# Reading a nanobody interface on an SCP2 domain

A methionine on one helix of the target lies in the middle of the modelled binding site, where a nanobody surrounds it with tryptophan, leucine and phenylalanine. The target is an SCP2 domain-containing protein from Alphaproteobacteria, and the nanobody (VHH) has 124 residues. All structures and effects on binding described here come from computer prediction, with none measured in a laboratory.

Target sequence: MADLASLVEAIRDRAEALSELGYKVRFDLSDTGEAILLDATGGSVEVGEGTGEADAVLKLSTDTLDKLISGRIGPMMAFSTGRLKVEGSQGVALKLAGLLDKD

Starting nanobody sequence: QVQLVETGGGLVQPGGSLRLSCTASGFTFSKYAMNWVRQAPGKGLEWLSGIDTDGSDIDYADSVKGRFTISRDNAKNTLYLQMNSLQPDDTAVYFCLRERRSDFVGPGGGNAYWGQGTQVTVSS

Predicted structure:
């Protein structure tokens, strides 16, 4: 089970790939009530704990986010089962989930 | 070159069973989560089940839960779907789907990682 700090660092480790996103995304962690804000709008990527407006809001548990980042599960499985819920742009959310894949 | 080949479809009576197989080549099968999806005539794509890379995390759509069982054999590069208690509305083309890449939703190529499908027909 990953904690907030570990999840933030895992997303930061993918900053180069995420610079292609071009949008803001917020992760609302359903099991802890915490939030992570990813801002990829300015040609650089800023990631940290926080709230605010975003182009897409992903609602998921810390376990689901960890598995998506690590590639244990894919976004179709998470979305189709309700483990990942999306408010705002679904296209932004799907692009982000793909960019979070790790080879 | 990534290739997925579904087999095991056919004609079956209501209440019957079928086991679908999906044989994978051209990639390291054990590093990818896998899914089964289907498309009934005149309808959109319906996700049925997914399985993580080692088989420890499995989920099902409500419409098939309790009747279908997904499994994988990473040594044989094969994904399975056991389908029991089949009903006429299960009639569809069934596809296995590799997931884990941005090309899943990327321009021009996002769905290239599924097979040709296998027809399942449930008819009384």
């Amino acid at each position: 089970m990953a904690d907030l700090a570990s999840l933030v660092e895992a997303i930061r480790d993918r900053a180069e790939a995420l610079s292609e996103l071009g949008y803001k995304v917020r992760f609302d962690l359903s099991d802890t009530g915490e939030a992570i804000l990813l801002d990829a709008t300015g040609g650089s990527v800023e990631v940290g704990e926080g709230t605010g407006e975003a182009d897409a809001v992903l609602k998921l548990s810390t376990d689901t986010l960890d598995k998506l980042i690590s590639g244990r599960i894919g976004p179709m499985m998470a979305f189709s089962t309700g483990r990942l819920k999306v408010e705002g742009s679904q296209g932004v959310a799907l692009k982000l989930a793909g960019l979070l894949d790790k080879d | 070159q990534v290739q997925l080949v579904e087999t095991g479809g056919g004609l079956v009576q209501p209440g019957g069973s079928l086991r679908l197989s999906c044989t994978a080549s051209g990639f390291t099968f054990s590093k990818y989560a896998m899914n089964w999806v289907r498309q009934a005539p005149g309808k959109g794509l319906e996700w049925l089940s997914g399985i993580d890379t080692d088989g420890s995390d499995i989920d099902y759509a409500d419409s098939v839960k309790g009747r279908f069982t997904i499994s994988r054999d990473n040594a044989k590069n094969t994904l399975y779907l056991q389908m029991n208690s089949l009903q006429p509305d299960d009639t569809a083309v069934y596809f296995c789907l590799r997931e884990r890449r941005s090309d899943f939703v990327g321009p021009g190529g996002g769905n290239a990682y599924w097979g040709q499908g296998t027809q399942v027909t449930v008819s009384s």

Residues are numbered sequentially along each chain, without an antibody numbering scheme. That methionine is the target's Met76. To one side, the target's Lys67, Arg72 and Arg83 face the nanobody's second binding loop, CDR2, while CDR3 reaches the target's Leu94 and Asp101.

Each design makes one swap in the baseline, meaning the best design so far. The starting nanobody is the first baseline.

## CDR3 beside the target's Leu94

The V105D variant is predicted to bind less strongly than the baseline. Val105 in CDR3 rests against the target's Leu94, whereas the aspartate version has no reliably modelled pose. A charged group is likely a poor partner for leucine, which offers nothing to replace the water a carboxylate must shed.

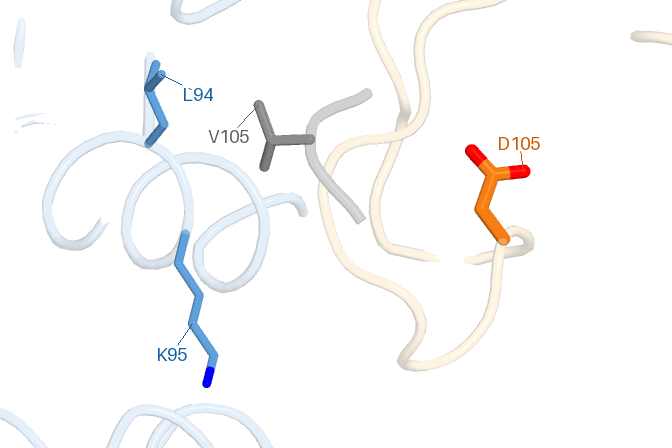
V105D laid onto the earlier design's pose, with the old side chain in gray, the new one in orange and the target's Leu94 and Lys95 in blue. In every panel, a dashed line is a polar contact in that particular model; the discussion ignores those that don't recur across predictions.

## CDR2 and the basic patch

Against the target, the D54G variant is predicted to perform on par with the baseline, which stays unchanged. The binder's Asp54 forms a salt bridge with the target's Arg72, and glycine makes no lasting contact. Hydrogen bonds from binder Ser56 to target Arg72 and from binder Arg101 to target Asp101 also disappear. These links may be dispensable, perhaps because the binder's Asp52 also pairs with Arg72.

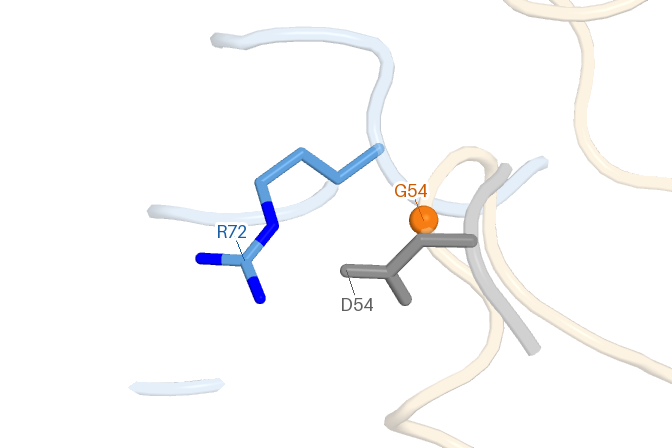
The D54G swap beside the target's Arg72.

Versus the baseline, T53R is expected to bind far worse. The binder's Thr53 lies against the target's Arg72, and their backbones share a hydrogen bond. With arginine here, the complex cannot be placed with confidence. A long, positive side chain may repel Arg72 and disturb the close approach that backbone pairing requires.

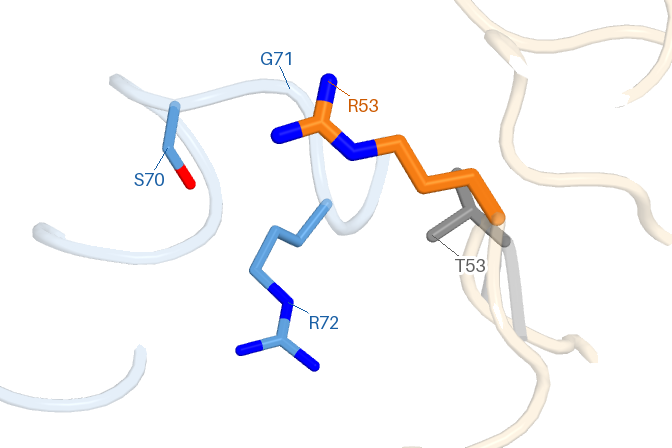
T53R with the target's Ser70, Gly71 and Arg72.

The S56R variant is computed to bind about as strongly as the baseline, so serine stays. The swap replaces a CDR2 hydrogen bond to the target's Arg72 with a nearby like charge, and the backbone hydrogen bond between binder Arg101 and target Asp101 is lost. The contacts do not explain why this costs so little, although D54G loses the same hydrogen bonds with a similar result.

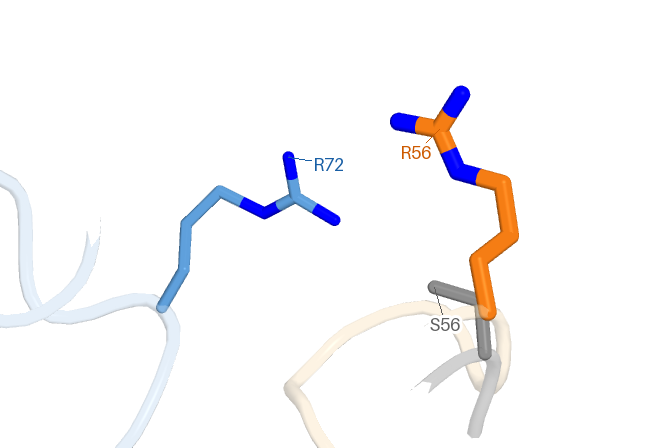
S56R next to the target's Arg72.

Against the target, the D57T variant performs worse than the baseline in the prediction. The binder's Asp57 makes salt bridges with the target's Lys67 and Arg83, while the threonine design yields no dependable pose. A neutral hydroxyl presumably cannot stand in for a carboxylate between positive groups.

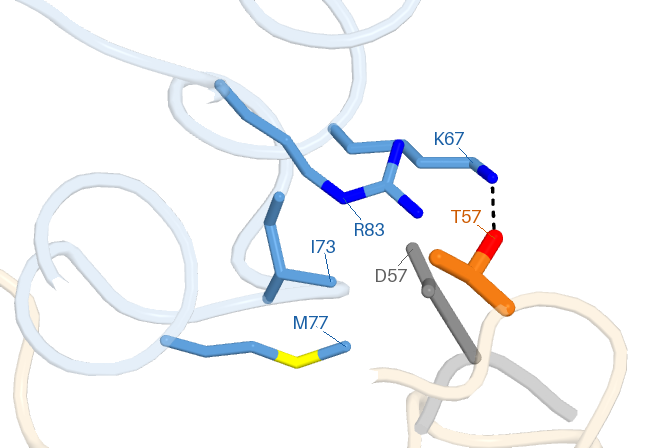
D57T among the target's Lys67, Ile73, Met77 and Arg83.

Versus the baseline, D59L is predicted to bind much worse. The binder's Asp59 touches the target's Met77 and Thr81 and pairs with its Arg83. With leucine, the pose becomes uncertain. Leucine might suit a methionine neighbour, but it cannot form the salt bridge, which suggests that charge matters more here than added hydrophobic surface.

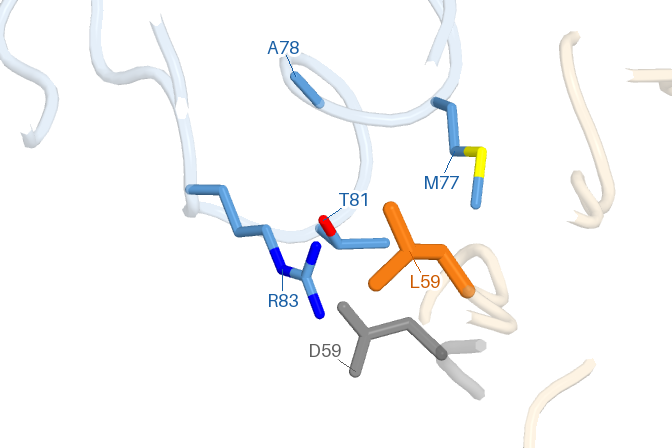
D59L with the target's Met77, Ala78, Thr81 and Arg83.

## Around the target's Met76 and Met77

The G50L variant is expected to bind far less strongly than the baseline. Gly50 in CDR2 only grazes the target's Met77, and the leucine design has no trustworthy placement. Light contact need not mean spare room: glycine may sit here because the surrounding structure leaves no space for a side chain.

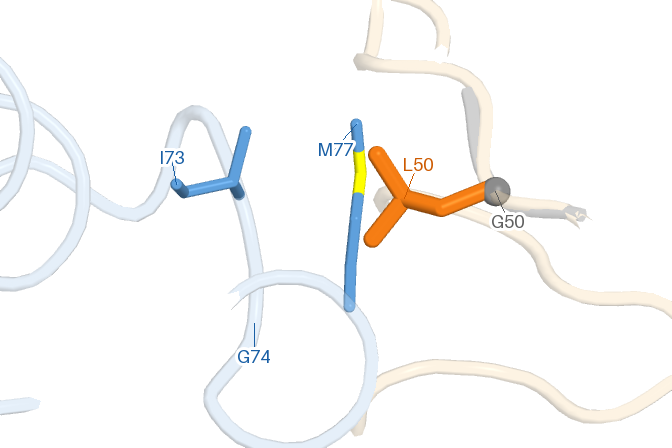
G50L laid onto the earlier design's pose, with the target's Ile73, Gly74 and Met77.

Against the target, the E99L variant is computed to perform far worse than the baseline. Glu99 in CDR3 lies along the target's Gly74, Pro75 and Met76 and hydrogen-bonds to the backbone of Met76 and Met77. Leucine leaves the pose unresolved. Backbone NH groups at the start of a helix lack partners within it, so a carboxylate suits them well, and leucine likely fails because it cannot accept their hydrogen bonds.

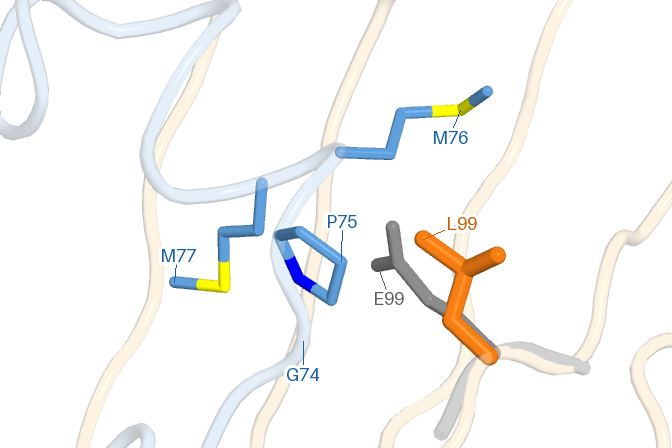
E99L laid onto the earlier design's pose, with the target's Gly74, Pro75, Met76 and Met77.

Versus the baseline, D57E is expected to bind far worse. This CDR2 swap keeps the charge that pairs with the target's Lys67 and Arg83, yet no convincing pose emerges. Glutamate's extra methylene may push the carboxylate out of position. Read alongside D57T, the result suggests that this spot needs both aspartate's charge and its short reach.

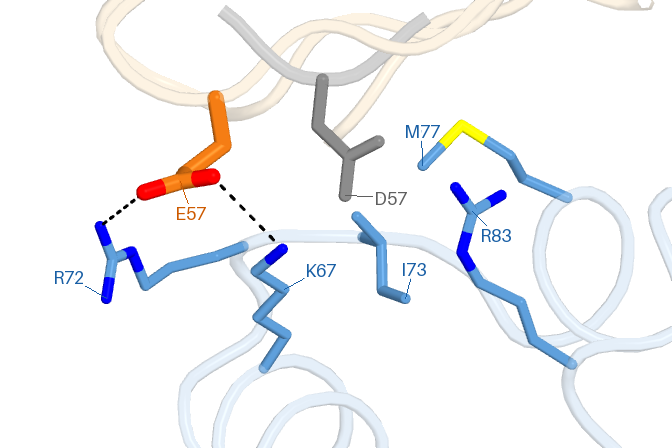
D57E with the target's Lys67, Arg72, Ile73, Met77 and Arg83.

The N35W variant is modelled as binding much less strongly than the baseline. Asn35 in CDR1 makes only glancing contact with the target's Met77, and the tryptophan version cannot be positioned reliably. Aromatic rings often sit well against methionine, but this one is likely too large for the space.

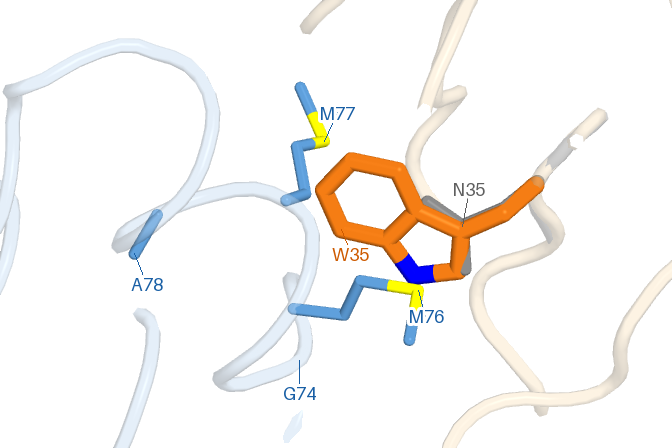
N35W laid onto the earlier design's pose, with the target's Gly74, Met76, Met77 and Ala78.

Against the target, the E99D variant is predicted to perform better than the baseline, and it becomes the new baseline. The binder's Asp99 keeps the hydrogen bonds to the backbone of target Met76 and Met77 and still touches Gly74 and Met76, though it gives up Pro75. Elsewhere, binder Asn35 settles against target Met76, while binder Trp47 and Asp59 lose their packing with target Met77. The shorter acid may cap the helix while allowing a snugger fit around Met76.

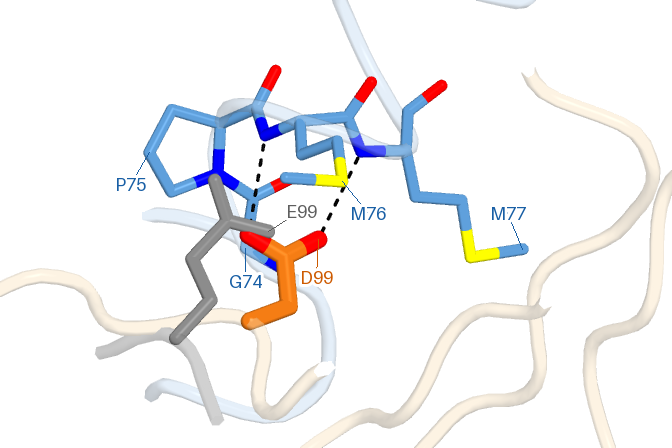
E99D beside the target's Gly74, Pro75, Met76 and Met77.

Versus this baseline, D99R is modelled as binding far worse, so aspartate stays. Where the binder's Asp99 holds the backbone of target Met76 and Met77, arginine gives no credible pose. Its side chain donates hydrogen bonds where acceptors seem to be needed. Together, the leucine, glutamate, aspartate and arginine versions point to a preference for an acid, ideally a short one.

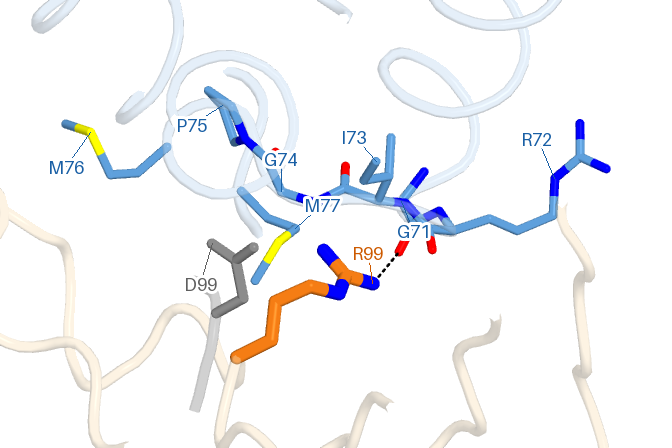
D99R with the target's stretch from Gly71 to Met77.

## CDR3 and the acidic tail

The R100K variant is predicted to bind more strongly than the baseline, and the swap is carried forward with E99D. Just before the swap, the binder's Arg100 only brushes the target's Pro75 and Asp101. Lysine rests against Asp101 and hydrogen-bonds to its backbone. Both arginine and lysine are positive, so the gain likely comes from shape, with lysine's compact amine fitting the tail more easily than arginine's broad guanidinium group.

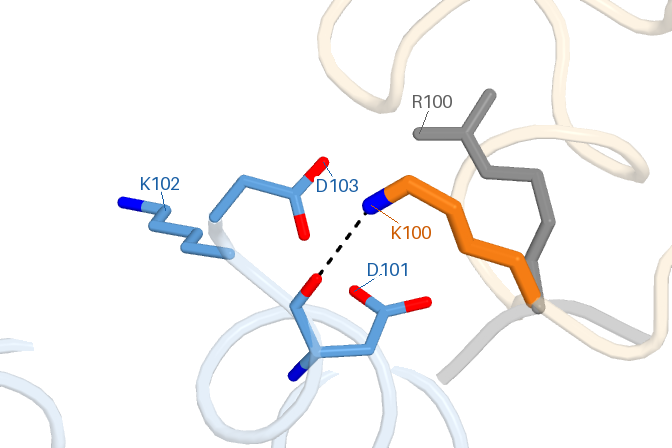
R100K with the target's Asp101, Lys102 and Asp103.

## CDR1 and CDR2 opposite the target's Ile73 and Met77

Against the target, the I51W variant is expected to perform far worse than the baseline. Ile51 in CDR2 has marginal contact with the target's Met77, and tryptophan leaves the pose in doubt. So faint a contact hardly explains the drop, but the bulky ring may distort the base of the loop that presents the binder's aspartates.

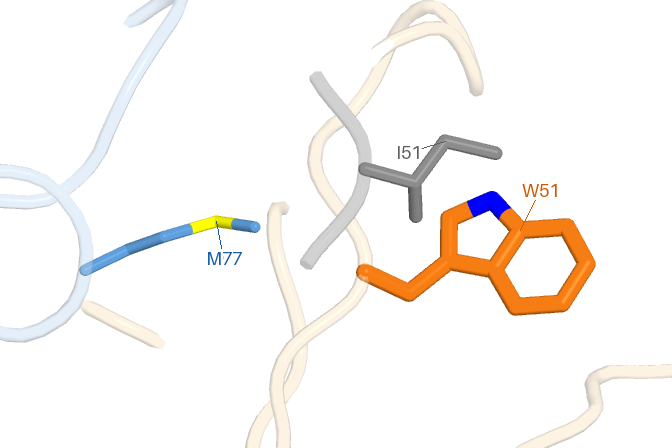
I51W near the target's Met77.

Versus the baseline, A33L binds far worse in the prediction. Ala33 in CDR1 sets its methyl group against the target's Ile73, whereas the leucine design finds no well-defined placement. Both side chains are hydrophobic, which makes size the likely problem: leucine may hold the surfaces apart.

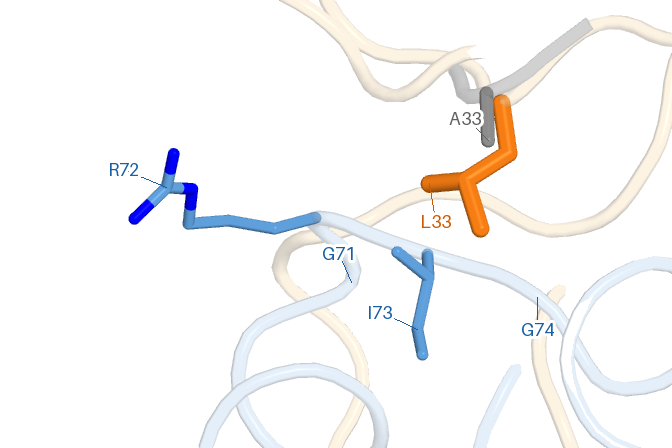
A33L laid onto the earlier design's pose, with the target's Gly71, Arg72, Ile73 and Gly74.

The G50A variant is expected to bind far less strongly than the baseline. The binder's Gly50 skims the target's Met77, and even one added methyl group makes the pose unreliable. Since alanine fares as poorly as leucine, the space may be very tight, or the backbone may need a shape that glycine adopts most easily.

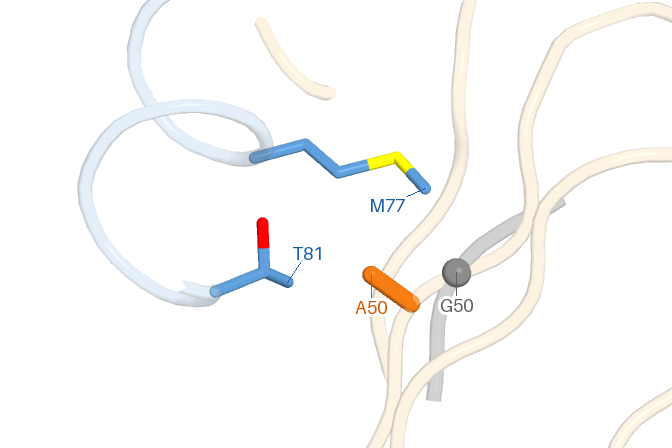
G50A with the target's Met77 and Thr81.

## CDR3 along the target's C-terminal stretch

Against the target, the R101G variant is computed to perform better than the baseline, and the swap joins E99D and R100K. Before it, the binder's Arg101 lies across the target's Leu94, Ala97 and Gly98 and makes a backbone hydrogen bond with the target's Asp101. Glycine keeps only that bond. Lost packing does not explain a gain, but a smaller, more flexible residue may help its CDR3 neighbours settle against the acidic tail.

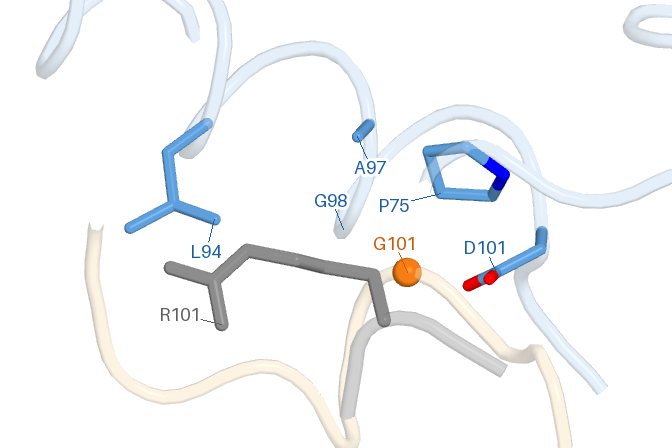
R101G with the target's Pro75, Leu94, Ala97, Gly98 and Asp101.

Versus the new baseline, S102Y is predicted to bind far worse. The binder's Ser102 makes a backbone hydrogen bond with the target's Asp101, whereas tyrosine leans on the target's Gly98 instead. The binder's Lys100 also trades its salt bridge with Asp101 for simple packing. The ring seems to gain surface contact at the expense of more valuable polar links.

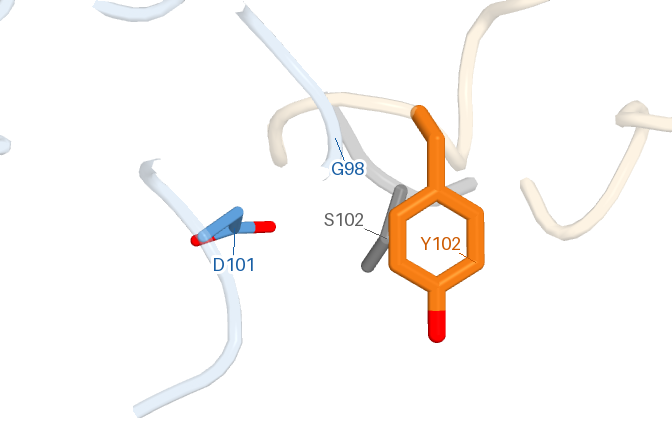
S102Y beside the target's Gly98 and Asp101.

## The base of CDR2

The G50V variant is computed to bind much less strongly than the baseline. The binder's Gly50 scarcely meets the target's Met77, and with valine no secure pose is found. Valine adds bulk right beside the backbone and restricts its shape, so the result fits either explanation offered for alanine and leucine.

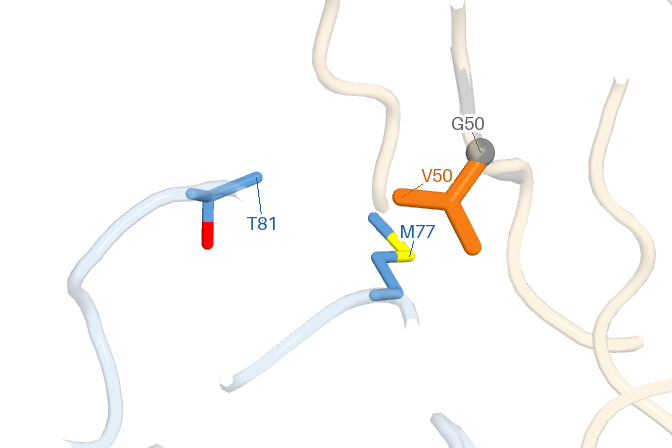
G50V laid onto the earlier design's pose, with the target's Met77 and Thr81.

## The whole interface

The best design overall carries E99D, R100K and R101G, all in CDR3, and is predicted to bind far better than the starting nanobody.

Final sequence: QVQLVETGGGLVQPGGSLRLSCTASGFTFSKYAMNWVRQAPGKGLEWLSGIDTDGSDIDYADSVKGRFTISRDNAKNTLYLQMNSLQPDDTAVYFCLRDKGSDFVGPGGGNAYWGQGTQVTVSS

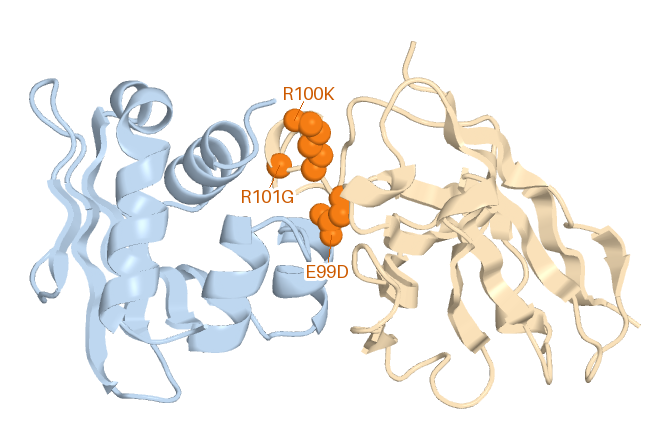
The whole final complex, with the target in pale blue, the binder in pale orange and the side chains that differ from the start as orange spheres.

At the centre of the site, the predictions favor a short acid at binder position 99, accepting hydrogen bonds from the backbone of target Met76 and Met77. The binder's Asn35, Trp47, Leu97 and Phe104 enclose Met76, although no swap tests the last three. Along the target's tail, the favored CDR3 has Lys100 pairing with target Asp101 and Asp103, followed by the small Gly101 and Ser102, which make backbone hydrogen bonds with that same Asp101.

Opposite the basic patch, the predictions favor aspartate at binder positions 57 and 59, with Thr53 holding the backbone of target Arg72. Binder positions 54 and 56 appear more forgiving.

The main thing to avoid is added bulk at binder positions 33, 35, 50, 51 and 102, above all at 50, where glycine outranks every replacement tried. The predictions also disfavor arginine at 53 or 99, leucine in place of the acids at 59 and 99, threonine or glutamate at 57, and aspartate at 105. As modelled, this target prefers compact side chains with precisely placed charges.